# Working a Mixed Polar and Apolar Surface: Problems in Nanobody Design

How does a binder hold a surface that is greasy in one place and charged in the next? The site here joins a helix, a strand and a loop. Small side chains such as alanine and glycine leave little to grasp, while arginine and lysine stand close by with positive charge to satisfy. Each binder residue must suit its own small neighbourhood.

The target is a surface antigen domain-containing protein from Stappiaceae, and the binder is a nanobody. Every structure and every effect on binding described here is computed, not measured in an experiment.

Target sequence: MLAACSPTASVKPDAQSNTVLTNQDQRLARGAFQNALEKSMSGKSVTWKNAATGASGSITPVKTWKTSAGVYCREYRERIRLASGQSQTNKGSACRSKGGTWQTA
Starting binder sequence: QVQLQESGGGLVQPGGSLRLSCIASGRTSGIHAMGWFRQVPGKERTFVSGIDLDDGSTYYVNSVKGRFTISRDRAKNTVYLQMNSLKPEDTAVYYCAANEKYRPEEYWGQGTQVTVSS

In silico complex, binder last:
Amino acid sequence: MLAACSPTASVKPDAQSNTVLTNQDQRLARGAFQNALEKSMSGKSVTWKNAATGASGSITPVKTWKTSAGVYCREYRERIRLASGQSQTNKGSACRSKGGTWQTA
Amino acid sequence: QVQLQESGGGLVQPGGSLRLSCIASGRTSGIHAMGWFRQVPGKERTFVSGIDLDDGSTYYVNSVKGRFTISRDRAKNTVYLQMNSLKPEDTAVYYCAANEKYRPEEYWGQGTQVTVSS
Repeated sequence: MLAACSPTASVKPDAQSNTVLTNQDQRLARGAFQNALEKSMSGKSVTWKNAATGASGSITPVKTWKTSAGVYCREYRERIRLASGQSQTNKGSACRSKGGTWQTA
Repeated sequence: QVQLQESGGGLVQPGGSLRLSCIASGRTSGIHAMGWFRQVPGKERTFVSGIDLDDGSTYYVNSVKGRFTISRDRAKNTVYLQMNSLKPEDTAVYYCAANEKYRPEEYWGQGTQVTVSS
């Protein structure tokens, strides 16, 4: 049986395609996440954009509270847009660790 | 601070070619990605092509695949966009963009006009 189908780029999914964030996209997103939760007022977005892939996103803190143990936490919204135009919006919360990094709940 | 300077835009007939250049200067050691966006008046900038400066991976929006090729000269902190088989739909201001590895800061050039018209 001849496997005559052409493995052209027009048929094969691209690993840097519109369905996933690359490792570098994720690093930018994490940086924006930390920056927003550490420094932004509620309602004020931090954005990121990867010049290589065209992916982008934003993090918007929504509210802030302090737990009974004295830990600061924030609710946030996240928007992500791929170069394809595909987008998604997520909502979550994170709390500040003793090392100064924010960890998702 | 990083400055980006584009060049190579101009007027060309459909089917023609142009080569855009973008030179990065200043504190470039933290720049790990460079690419091209384009903007038609009244609309947002949209992605065209980019290159990861760490591993050399290249990315293209579907409408330019097979026609545009991005490349780089590491020694000169320069990326190029070879634009072949140009169409009127490619008419836009083309902006060079760059970003750092872990920070959300974006750097943009001032833009270079590409006009494809008969």

Residues are numbered sequentially along each chain. In the starting model, the binder's first loop (CDR1) meets target Gln24 and the Ala51/Ala52 stretch. Tyr59, in the second loop (CDR2), packs against Thr22, Ala52 and Thr53. The third loop (CDR3) spans Arg27, Val46, Trp48 and Lys49, and framework residues Phe37, Phe47 and Trp108 add aromatic surface. Each change below is made to the running best, which at first is this starting design.

1. What would you expect if Tyr59Phe were applied to the binder and then tested against the target? Tyr59 in CDR2 lies against target Thr22, Ala52 and Thr53. Expect roughly unchanged predicted binding; the running best stays. Phe59 covers the same three residues, so the hydroxyl probably adds little and the aromatic ring does most of the work.

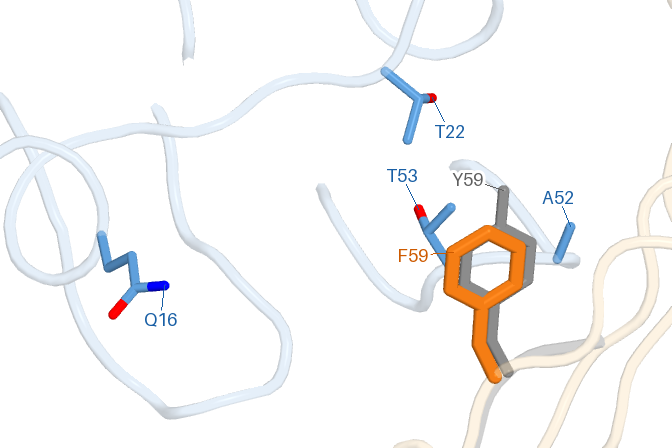
Close-up of Tyr59Phe, with the old side chain in gray, the new one in orange, and target residues Gln16, Thr22, Ala52 and Thr53 in blue. Throughout, dashed lines are the polar contacts of just the one model drawn; the text goes by what most predictions agree on, which may be fewer bonds.

2. Should I expect Gly50Glu to boost binding? Gly50, in CDR2, has only slight contact with target Ala51 and Ala52. No, expect no change in the prediction, and the running best is kept. Glu50 forms a salt bridge with target Lys44, but the modelled binder also sits differently on the target. The new charge pair is perhaps offset by what the shift costs.

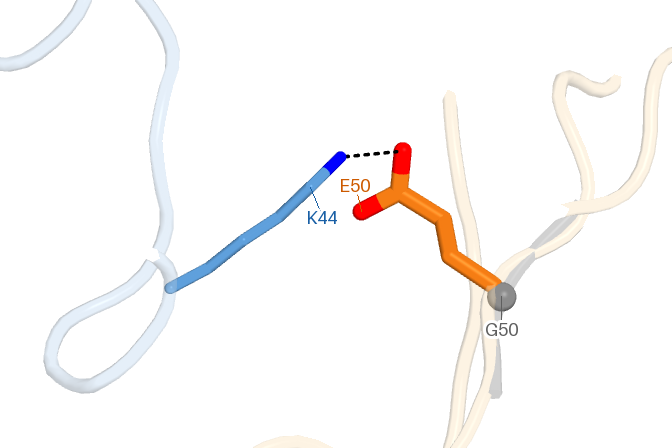
Close-up of Gly50Glu, with the old binder laid onto the new pose and target residue Lys44 drawn.

3. We are trying to decide which designs to keep, so may I ask whether the Pro104Val variant should bind the target worse than the running best? Pro104, in CDR3, packs against target Val46 and Trp48. No, it is predicted to bind better, and it becomes the running best. Val104 now rests on target Ala32, and the backbone of binder Tyr60 gains a hydrogen bond to target Asn18. A compact apolar side chain plausibly suits the small alanine, though the Tyr60 bond may contribute too.

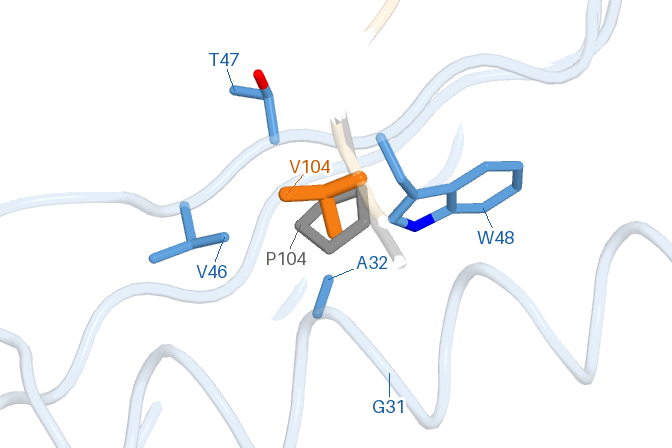
Close-up of Pro104Val, with target residues Gly31, Ala32, Val46, Thr47 and Trp48 drawn.

4. Characterise the predicted binding outcome of Gly35Asp. Gly35, at the end of CDR1, comes near target Ala51 without making much contact. Strongly impaired binding is predicted, so the running best stands. The model finds no placement it can trust for this variant, which leaves no new contacts to read. A likely reason is that a larger, charged side chain fits poorly where glycine sits beside alanine.

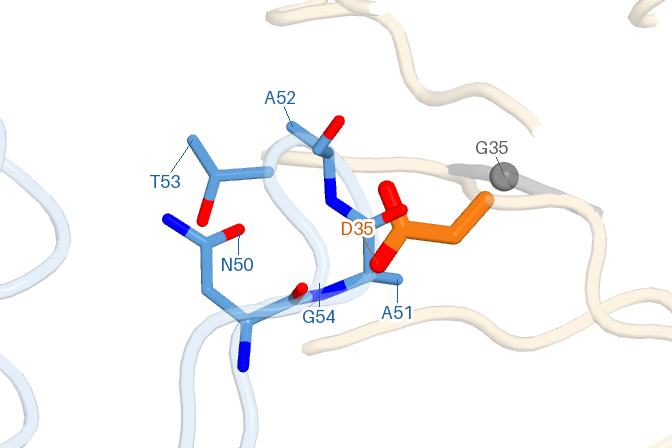
Close-up of Gly35Asp, with the variant laid onto the earlier design's pose and target residues Asn50, Ala51, Ala52, Thr53 and Gly54 drawn.

5. Would Tyr102Leu tighten or loosen the grip on the target? Tyr102, in CDR3, lies against target Arg27. Loosen it, by prediction, and the change is dropped. Leu102 still touches Arg27, and binder Asn99 gains a hydrogen bond to the backbone of target Lys49, but the bond from the backbone of Lys101 to target Gln24 disappears. An aromatic ring probably also suits the arginine's positive charge better than leucine's plain hydrocarbon.

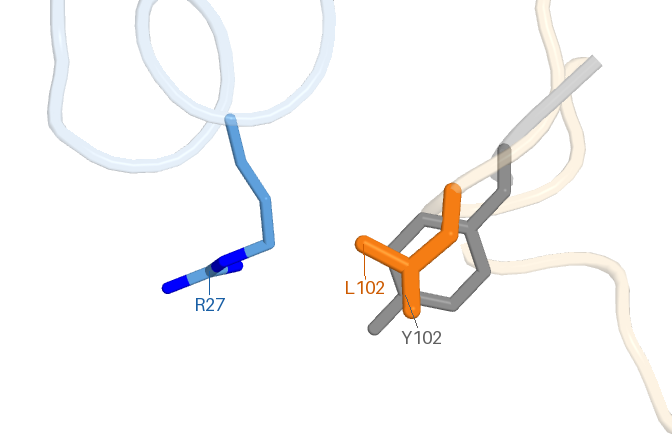
Close-up of Tyr102Leu, with target residue Arg27 drawn.

6. What would you expect if Lys101Tyr were applied to the binder and then tested against the target? Lys101, in CDR3, bonds through its backbone to target Gln24, while its positive charge sits near that of target Arg27. Expect weaker predicted binding; the running best is unchanged. Removing the like charge doesn't pay here. Tyr101 only grazes Gln24, and the Tyr60 backbone bond to Asn18 is lost as well. Asn99 gains contacts with target Lys49 and Asn50, but these seem not to compensate for the lost backbone bonds.

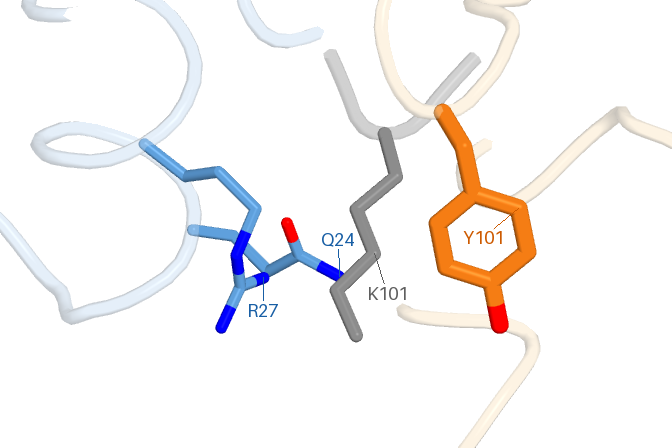
Close-up of Lys101Tyr, with target residues Gln24 and Arg27 drawn.

7. Should I expect Gly50Tyr to boost binding? Gly50 still only skims target Ala51 and Ala52. No, expect a steep predicted decline, and the running best remains. The modelling gives no reliable position for the variant. Tyrosine's bulk is the probable obstacle at a spot where glycine lies close to the target.

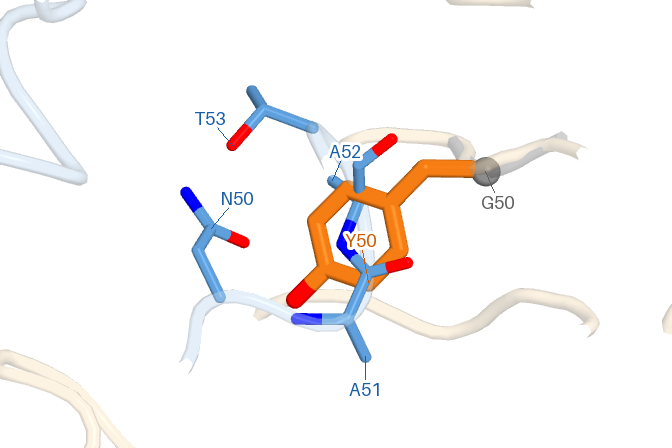
Close-up of Gly50Tyr, with the variant laid onto the earlier design's pose and target residues Asn50, Ala51, Ala52 and Thr53 drawn.

8. We are still deciding which designs to keep, so may I ask whether the Gly50Val variant should bind the target worse than the running best? The glycine's slight contacts with target Ala51 and Ala52 are again what is at stake. Yes, far worse by prediction, so the change is not kept. Once more the model cannot settle on a pose. Valine is much smaller than tyrosine and is apolar like its alanine neighbours, which suggests that even modest bulk is unwelcome here unless, as with Glu50, the binder can settle differently.

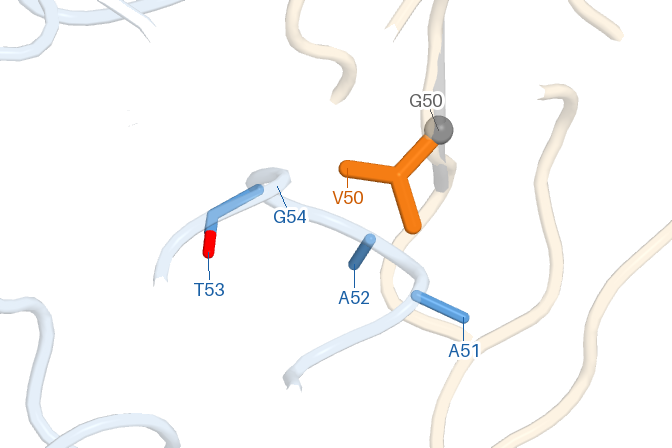
Close-up of Gly50Val, with the variant laid onto the earlier design's pose and target residues Ala51, Ala52, Thr53 and Gly54 drawn.

9. Characterise the predicted binding outcome of Asn99Glu. The side chain of Asn99, in CDR3, forms a hydrogen bond to the backbone of target Ala51. Severely impaired binding is predicted, and the running best holds. No trustworthy pose emerges. Glutamate is longer and carries a negative charge, so it probably cannot stand in for the neutral, compact amide.

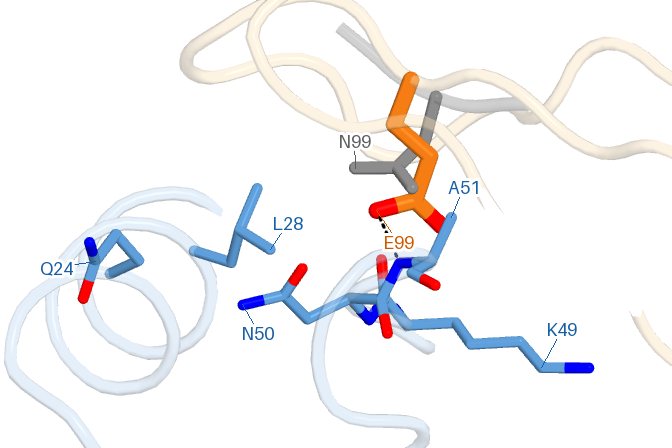
Close-up of Asn99Glu, with target residues Gln24, Leu28, Lys49, Asn50 and Ala51 drawn.

10. Would Glu105Asp tighten or loosen the grip on the target? Glu105, in CDR3, has no lasting contact with the target. Tighten it, by prediction, and this design becomes the running best. Asp105 makes no lasting contact either. Elsewhere, Asn99 gains a bond to the backbone of target Lys49 and Val104 reaches Gly31, while Ala33 leaves Ala51, Glu106 leaves Lys49, and the Lys101 backbone bond to Gln24 goes. The charge is kept on a shorter side chain, but these mixed shifts don't clearly explain the gain.

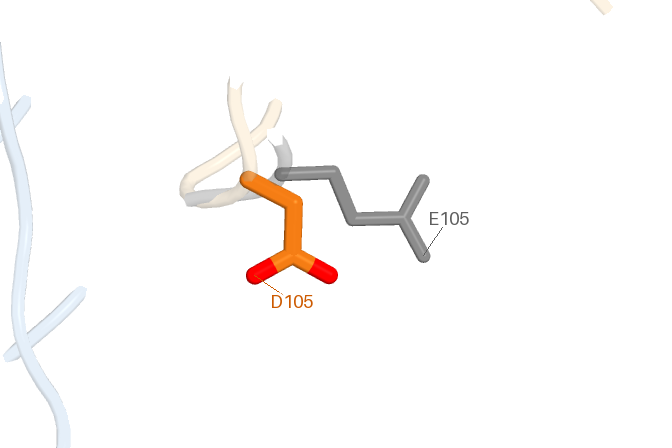
Close-up of Glu105Asp, where no target residue is close enough to be drawn.

11. What would you expect if Met34Leu were applied to the binder and then tested against the target? Met34, in CDR1, makes only marginal contact with target Ala51 and Ala52. Expect roughly unchanged predicted binding; the running best stays. Leu34 keeps the same faint contacts, as one might expect when one apolar side chain replaces another of similar size.

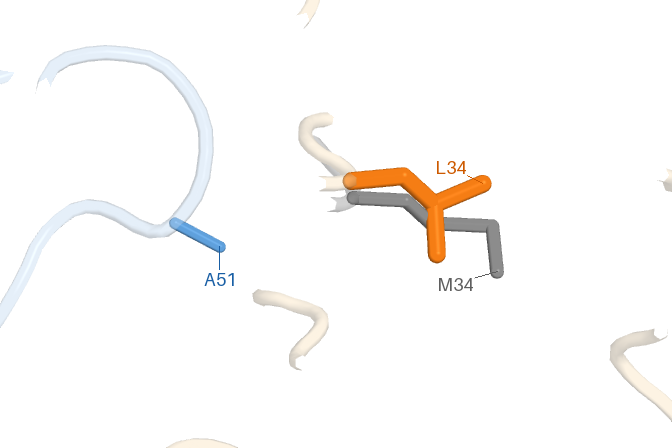
Close-up of Met34Leu, with target residue Ala51 drawn.

12. Should I expect Ala33Pro to boost binding? Ala33, in CDR1, packs against target Ala52. No, expect a sharp predicted decline, and the change is discarded. The variant has no pose the model can stand behind. Proline is bulkier and stiffens the chain, so it may disturb the loop that presents this residue.

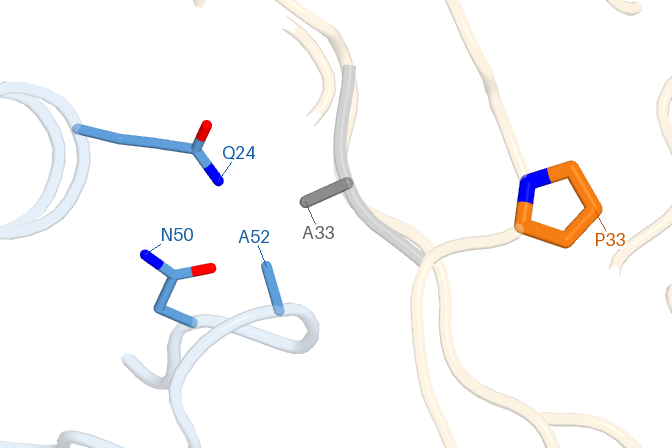
Close-up of Ala33Pro, with the variant laid onto the earlier design's pose and target residues Gln24, Asn50 and Ala52 drawn.

13. We have another design to keep or drop, so may I ask whether the Met34Asn variant should bind the target worse than the running best? Met34 has the same marginal contacts with target Ala51 and Ala52 as before. Yes, worse by prediction, and the running best stands. Asn34 touches those alanines just as lightly, but Val104 loses its packing on Gly31. A polar side chain is probably a poor match for this apolar setting.

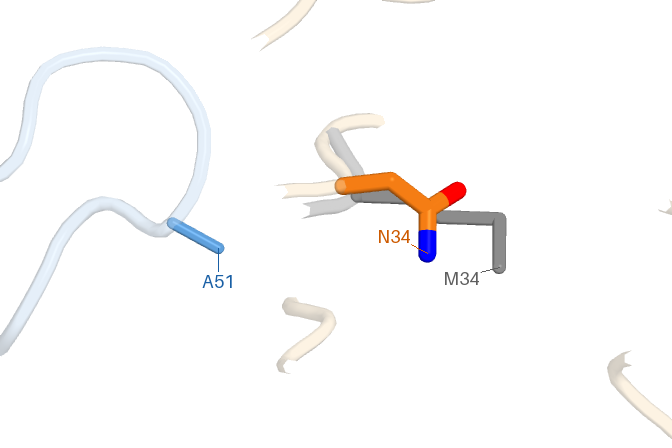
Close-up of Met34Asn, with target residue Ala51 drawn.

14. Characterise the predicted binding outcome of Met34Trp. The methionine's light touch on target Ala51 and Ala52 is once more the starting point. Essentially unchanged binding is predicted, so the running best is retained. Trp34 makes the same light contacts. Beside the leucine and asparagine results, this hints that apolar character matters more than size at this position.

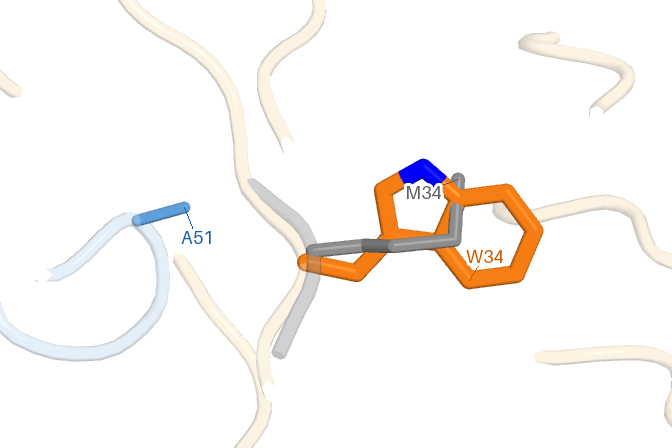
Close-up of Met34Trp, with the old binder laid onto the new pose and target residue Ala51 drawn.

15. Would His32Thr tighten or loosen the grip on the target? His32, in CDR1, both hydrogen-bonds to and packs against target Gln24. Tighten it, by prediction, and this design becomes the running best. Thr32 keeps the hydrogen bond but not the packing. Binder Asp54 gains a salt bridge with target Arg27, while Val104 gives up Gly31 and Trp48. The new pairing of opposite charges is the likeliest source of the gain.

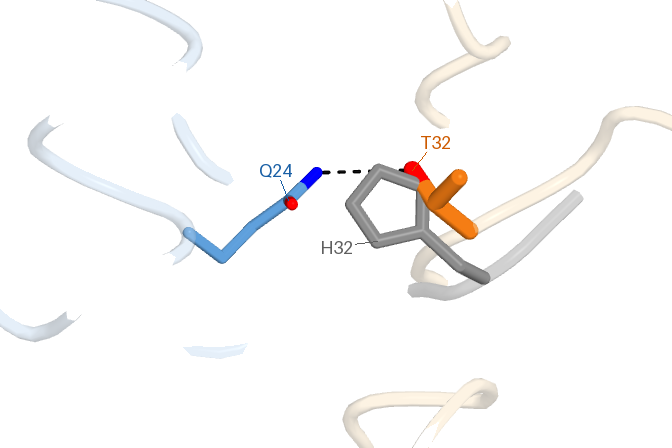
Close-up of His32Thr, with target residue Gln24 drawn.

16. What would you expect if Tyr59Asp were applied to the binder and then tested against the target? Tyr59 still covers target Thr22, Ala52 and Thr53. Expect much weaker predicted binding; the running best is unchanged. The model offers no dependable pose. Phenylalanine was tolerated here, so the likely loss is the broad aromatic surface, replaced by a small charged group.

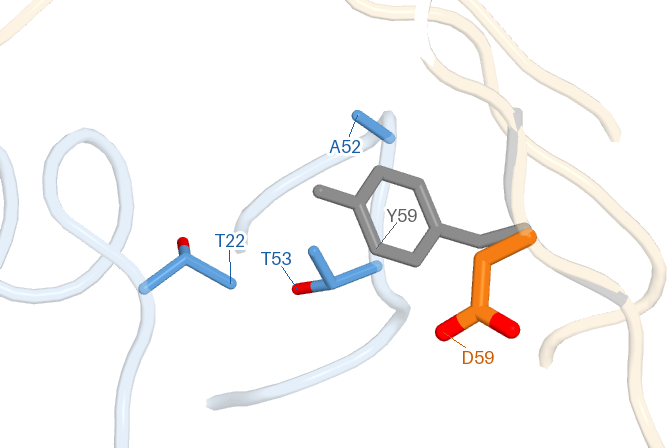
Close-up of Tyr59Asp, with the variant laid onto the earlier design's pose and target residues Thr22, Ala52 and Thr53 drawn.

17. Should I expect Asp54Pro to boost binding? Asp54, in CDR2, holds the salt bridge with target Arg27. No, expect a large predicted decline, and the running best stays. Pro54 has no lasting contact with the target, and Ala33's renewed packing on Ala51 doesn't make up for it. Losing the charge pair is the plain explanation, though proline's stiffness may add to the damage.

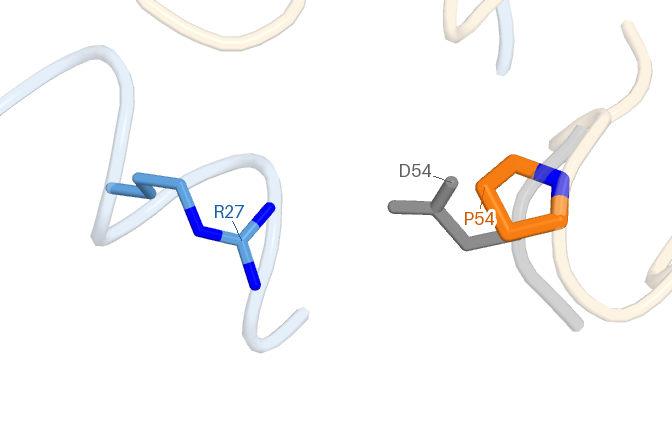
Close-up of Asp54Pro, with target residue Arg27 drawn.

The overall best is therefore the design carrying Pro104Val/Glu105Asp/His32Thr, predicted to bind far better than the starting binder.

Final binder sequence: QVQLQESGGGLVQPGGSLRLSCIASGRTSGITAMGWFRQVPGKERTFVSGIDLDDGSTYYVNSVKGRFTISRDRAKNTVYLQMNSLKPEDTAVYYCAANEKYRVDEYWGQGTQVTVSS

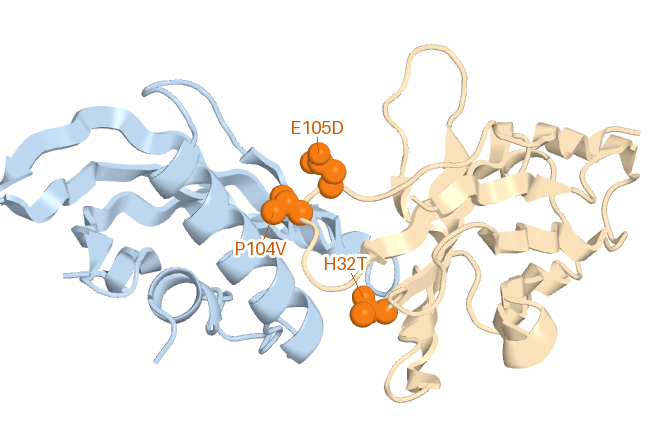
The whole final complex, with the target in pale blue, the binder in pale orange, and the side chains that differ from the start as orange spheres.

What does this target want from a binder? Around target Thr22, Ala52 and Thr53, the predictions favor an aromatic ring at position 59, with or without its hydroxyl, and disfavor a charged aspartate. Near Ala51 and Ala52 they favor staying small: glycine at 35, alanine at 33, and glycine at 50, where only glutamate held level, in a different pose. Position 34 accepts apolar side chains of several sizes but not asparagine.

Along the helix, the predictions favor a threonine at 32 that bonds to Gln24, and an acid at 54 facing Arg27. Tyrosine at 102 is preferred over leucine beside that same arginine, and lysine at 101 over tyrosine. Valine at 104 suits the small residues near Ala32, and asparagine at 99 reaches the backbone of Lys49 and Ala51, where glutamate fails. Aspartate at 105 is favored for reasons the contacts leave open.

The final model also leans on Phe37, Phe47 and Trp108 for aromatic packing, and on a salt bridge from binder Glu44 to target Arg81. None of these was varied, so their importance is only inferred. Overall, the predictions favor pairing acids with the target's arginines, laying rings or small apolar groups on its apolar patches, and avoiding bulk, stray charge or proline where the binder's loops run close to the surface.